User: The target is a 4'-phosphopantetheinyl transferase domain-containing protein from Enterococcus.

Target sequence: MMDEAIIILKEQVGITTQETDWGFESVTAEREELDPTIIKVTNTDLPKLVLTHLYLYVEQESGKDFVVYFITDTTSSCEYTRGILVEGKLHWYSYGESHD

Starting antibody Fv, each chain numbered sequentially: VH: EVQLQESGPSLVKPSQTLSLTCSVTGDSIRRYLGSWIRKFPGNKLEYMGYIRITGKTYYHPSLKSRISITRDTSKNQYYLQLNSVTTEDTATYYCARDDFDYWGQGTSVTVSS VL: DIVLTQSPATLSVTPGDSVSLSCRASQSVEYFLHWYQQKSHESPRLLIKYIGTLASGIPSRFSGSGSGTDFTLSINSVETEDFGMYFCQQSLTSSLTFGGGTKLEIK

Expert: Every structure and outcome here comes from computational prediction, with nothing measured in a lab.

User: What does mutating heavy-chain arginine 52 to serine, in CDR-H2, do?

Expert: The design ranks higher and becomes the template. Arg52 formed a salt bridge with target Glu25, hydrogen-bonded to Thr52 and lay against Val27 and Leu54. Serine keeps only a hydrogen bond to Glu25, but heavy-chain Ile53 now reaches target Phe24 and light-chain Tyr31 rests on target Thr74. The smaller residue may let the loops settle better.

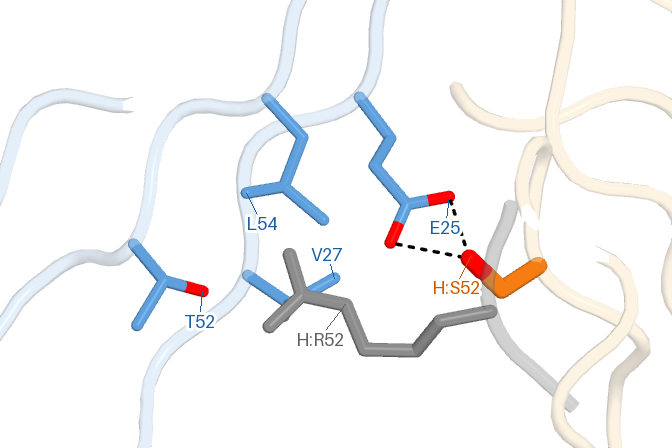
Heavy-chain arginine 52 to serine, with the old side chain gray, the new one orange, and target Glu25, Val27, Thr52 and Leu54 blue. The close-ups each come from a single predicted structure, whose polar contacts are dashed; some don't hold up in repeat predictions, and the text doesn't count them.

User: And its neighbor, heavy-chain isoleucine 53 to tyrosine?

Expert: This ranks far lower. Ile53 nestles against target Phe24, Glu25, Leu54 and Leu56, with a backbone hydrogen bond to Glu25. With tyrosine, the complex cannot be placed reliably. The ring is probably too bulky for this largely hydrophobic spot.

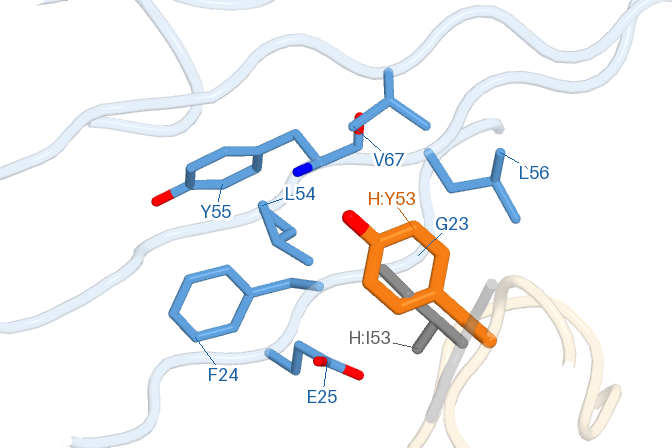
Heavy-chain isoleucine 53 to tyrosine, overlaid on the template's pose near target Phe24, Glu25, Leu54 and Leu56.

User: What about heavy-chain isoleucine 53 to valine, with light-chain glutamate 30 to aspartate in CDR-L1?

Expert: Together they rank far lower. Valine keeps the backbone bond but loses target Phe24 and Leu54, while aspartate preserves the hydrogen bond to target Thr74. Lost hydrophobic packing is a plausible cause, though neither mutation is isolated.

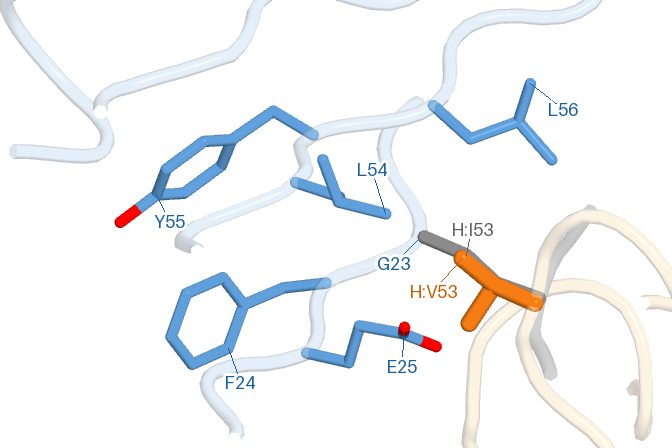
Heavy-chain isoleucine 53 to valine, near target Phe24, Glu25, Leu54 and Leu56.

User: How about light-chain glutamate 30 to serine, plus serine 91 to valine in CDR-L3?

Expert: That design ranks lower. The shorter Ser30 loses the hydrogen bond to target Thr74, and Val91 only grazes target Thr28, where serine made a backbone hydrogen bond. Either loss could matter.

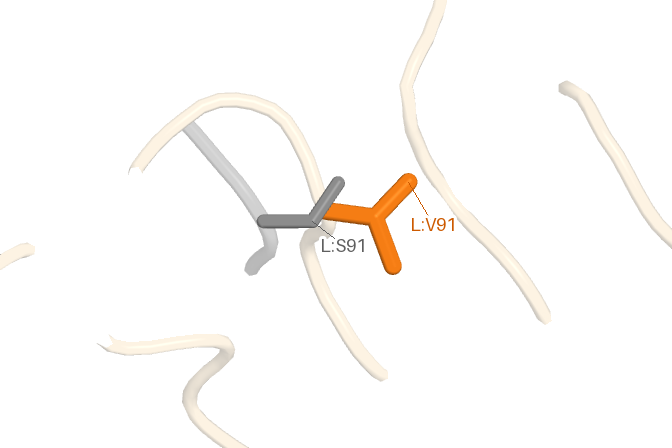
Light-chain serine 91 to valine, with no target residue near enough to draw.

User: Heavy-chain leucine 33 to asparagine in CDR-H1, with light-chain glutamate 30 to leucine?

Expert: The pair ranks lower. Asn33 stays against target Glu25 and adds a hydrogen bond to it. Leu30 touches target Thr74 but cannot hydrogen-bond to it as glutamate did. The exchange is unfavorable overall, and the two effects cannot be separated.

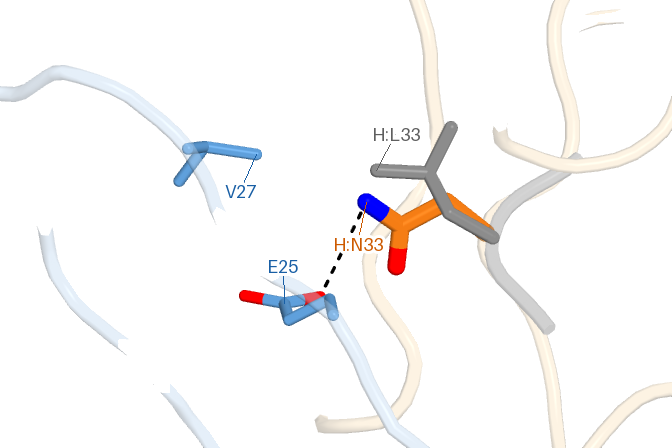
Heavy-chain leucine 33 to asparagine, beside target Glu25 and Val27.

User: What happens with heavy-chain arginine 31 to aspartate, in CDR-H1?

Expert: It ranks far lower. Arg31 lies along target Thr20 and Gly23, hydrogen-bonds to the Trp22 backbone and pairs backbones with Phe24. The aspartate design has no dependable predicted placement. Aspartate lacks arginine's reach and hydrogen-bond donors, and nearby target Glu19 and Asp21 may repel it.

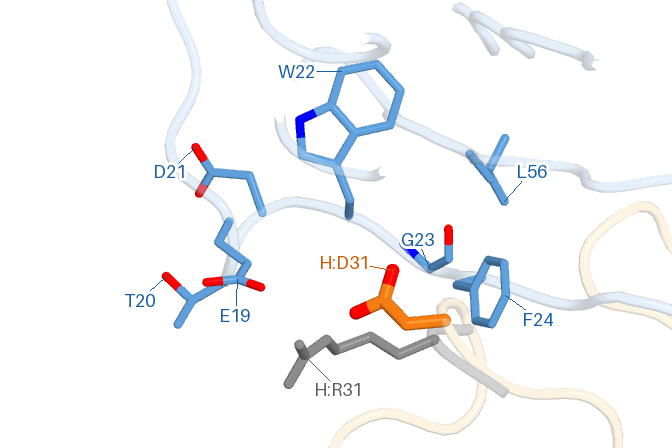
Heavy-chain arginine 31 to aspartate, overlaid on the template's pose near target Glu19 through Phe24.

User: And heavy-chain tyrosine 32 to isoleucine, in the same loop?

Expert: The result ranks lower. Tyr32 only brushes target Phe24, and isoleucine makes no consistent contact. Heavy-chain Arg31 also loses its backbone bond with Phe24, suggesting that the tyrosine helps hold the loop in position.

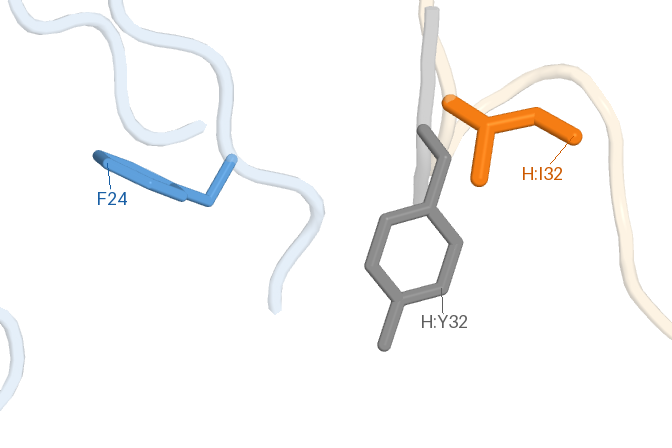
Heavy-chain tyrosine 32 to isoleucine, near target Phe24.

User: What about light-chain threonine 93 to arginine, in CDR-L3?

Expert: This ranks higher and is the new template, keeping heavy-chain Ser52. Threonine hardly reached target Thr28. Arginine forms a salt bridge with target Glu30 and rests against Leu49, so both its charged tip and its long stem seem to find partners.

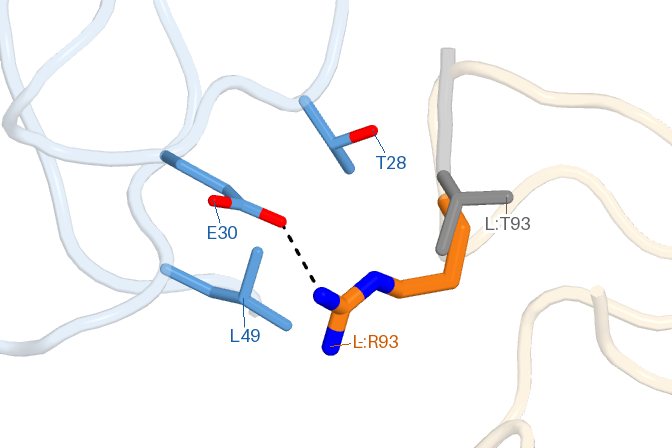
Light-chain threonine 93 to arginine, with target Thr28, Glu30 and Leu49.

User: Next door, light-chain leucine 92 to threonine?

Expert: That ranks lower. Leu92 sits against target Leu49 and hydrogen-bonds through its backbone to Thr28. Threonine merely skims both, and light-chain Arg93 loses Leu49 too. Leucine's packing may steady this stretch of loop.

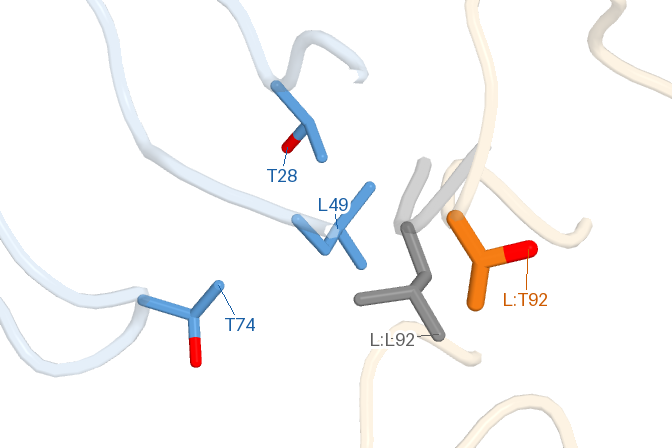
Light-chain leucine 92 to threonine, with target Thr28, Leu49 and Thr74.

User: How do heavy-chain arginine 31 to valine and light-chain arginine 93 to lysine fare together?

Expert: They rank far lower. Val31 retains target Gly23 but none of the hydrogen bonds to Thr20, Trp22 and Phe24. Lys93, though still positive, loses target Glu30 and Leu49 and just brushes Thr28. Both sites lose contacts, so the drop cannot be assigned to one.

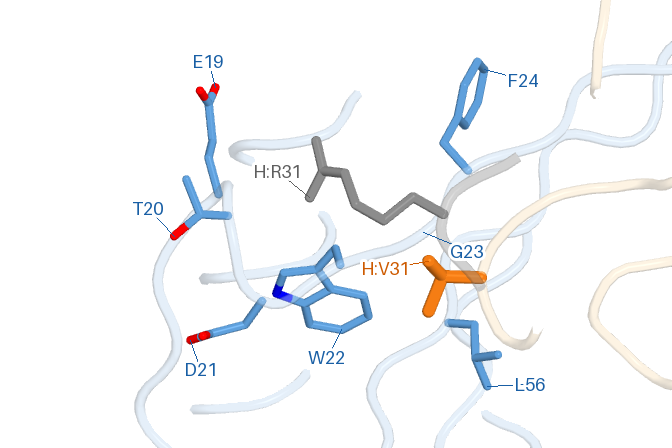
Heavy-chain arginine 31 to valine, near target Thr20, Trp22, Gly23 and Phe24.

User: And light-chain leucine 92 to glutamine?

Expert: The design ranks lower. Glutamine still meets target Leu49, but the backbone bond to Thr28 disappears, as does light-chain Phe32's contact with Thr28. A new salt bridge from heavy-chain Arg30 to target Asp65 does not make up for it. As with threonine, a polar replacement seems to unsettle the loop at Thr28.

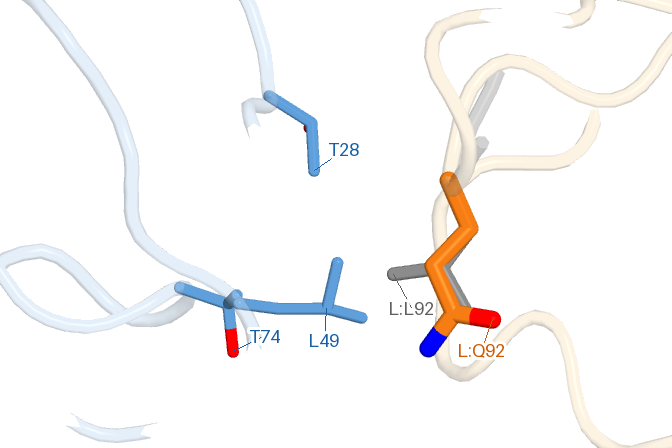
Light-chain leucine 92 to glutamine, with target Thr28, Leu49 and Thr74.

User: What about heavy-chain aspartate 99 to asparagine in CDR-H3, with light-chain serine 94 to lysine in CDR-L3?

Expert: The combination ranks higher, and both mutations join the template. Ser94 was only in marginal contact with target Thr28 and Glu33. Lysine lies across Val27 and Ala29 and forms a salt bridge with Glu33, although light-chain Ser91 loses its backbone bond to Thr28. Heavy-chain position 99 has no stable contact before or after. Lysine offers the visible explanation, but removing a negative charge near an acidic target could also help.

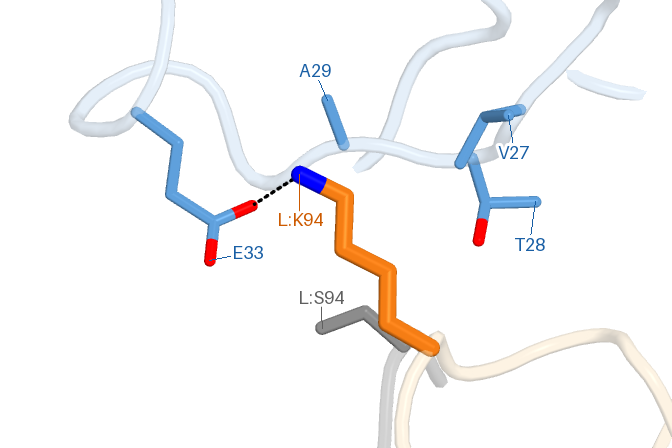
Light-chain serine 94 to lysine, with target Val27, Thr28, Ala29 and Glu33.

User: Heavy-chain leucine 33 to isoleucine?

Expert: It ranks about level, so the template stays. These similarly sized side chains both rest on target Glu25. Heavy-chain Arg31 loses its hydrogen bond to the target's Thr20 backbone, at no clear cost.

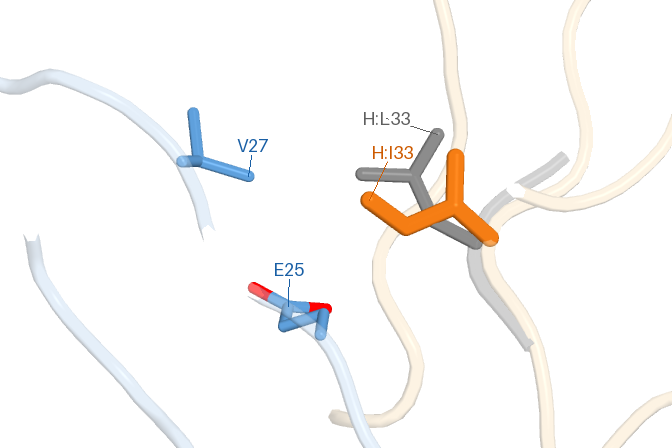
Heavy-chain leucine 33 to isoleucine, beside target Glu25 and Val27.

User: And heavy-chain threonine 54 to valine, in CDR-H2?

Expert: The ranking is essentially unchanged, and threonine remains. Both residues just graze target Leu54 and Val67, so a more hydrophobic side chain of the same shape adds no packing. Heavy-chain Ser52 loses its hydrogen bond to target Glu25 without an evident penalty.

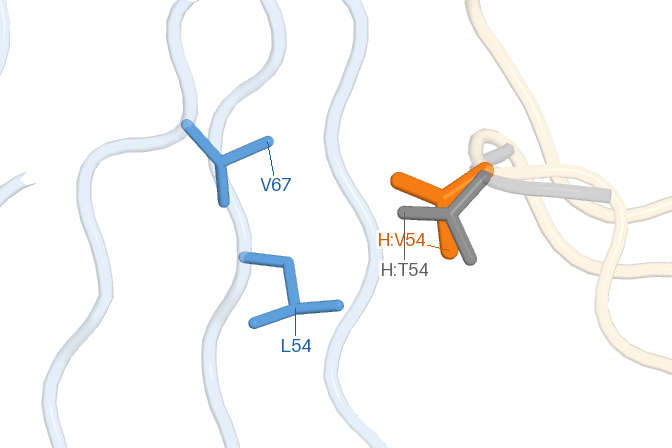
Heavy-chain threonine 54 to valine, near target Leu54 and Val67.

User: What does light-chain lysine 94 to arginine do?

Expert: It ranks about the same, and lysine is kept. Arginine preserves the salt bridge with target Glu33 and the contact with Val27, trading Ala29 for packing against Thr28 and Glu33. Either long, positive side chain appears to fit.

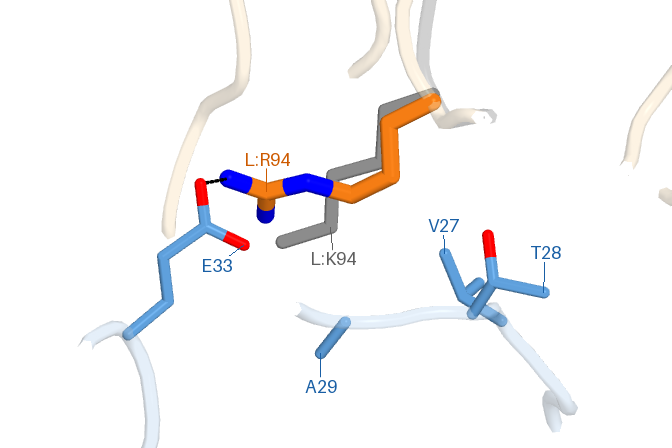
Light-chain lysine 94 to arginine, with target Val27, Thr28, Ala29 and Glu33.

User: How about heavy-chain leucine 33 to isoleucine with light-chain leucine 96 to tyrosine, in CDR-L3?

Expert: This ranks alongside the template and does not replace it. Ile33 again rests on target Glu25. Leu96 had no consistent contact, and the larger tyrosine only skims target Val27, apparently too little to matter.

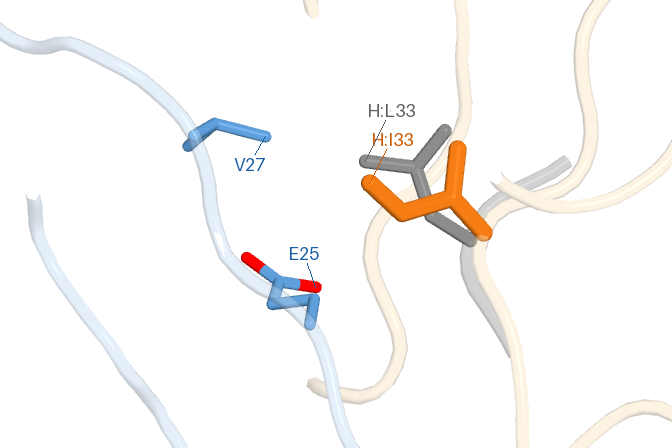
Heavy-chain leucine 33 to isoleucine in the paired design, beside target Glu25 and Val27.

User: Which design is best overall?

Expert: The current template, which ranks far higher than the start and has a confidently predicted interface. It carries heavy-chain Ser52 and Asn99 and light-chain Arg93 and Lys94.

Its sequence: VH: EVQLQESGPSLVKPSQTLSLTCSVTGDSIRRYLGSWIRKFPGNKLEYMGYISITGKTYYHPSLKSRISITRDTSKNQYYLQLNSVTTEDTATYYCARDNFDYWGQGTSVTVSS VL: DIVLTQSPATLSVTPGDSVSLSCRASQSVEYFLHWYQQKSHESPRLLIKYIGTLASGIPSRFSGSGSGTDFTLSINSVETEDFGMYFCQQSLRKSLTFGGGTKLEIK

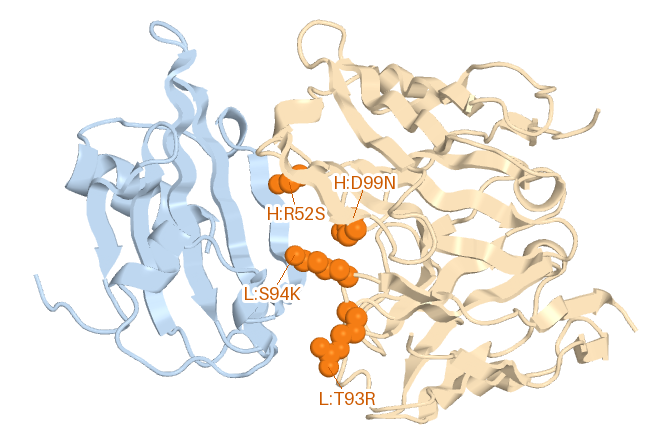
The whole final complex, with the target pale blue, the antibody pale orange and the mutated side chains as orange spheres.

User: So what does this target want from a binder?

Expert: On the heavy chain, the predictions favor Arg31 bonding to the target backbone from Thr20 to Phe24, with Tyr32 beside it. They prefer small Ser52 to arginine at target Glu25, and Ile53 against target Phe24, Leu54 and Leu56. Position 33 accepts leucine or isoleucine, while Tyr50 covers target Val27 and Lys56 pairs with target Asp35.

On the light chain, they favor Leu92 at target Thr28 and Leu49, followed by long, positive side chains: Arg93 for target Glu30, and lysine or arginine at 94 for target Glu33. Light-chain Glu30 and Tyr31 hydrogen-bond to target Thr74, and Phe32 lies against target Thr28, Leu51 and Thr74.

They disfavor aspartate at heavy-chain 31, tyrosine at heavy-chain 53 and threonine or glutamine at light-chain 92. Shrinking heavy-chain Ile53 or replacing light-chain Glu30 also looks risky, though that evidence comes only from paired mutations.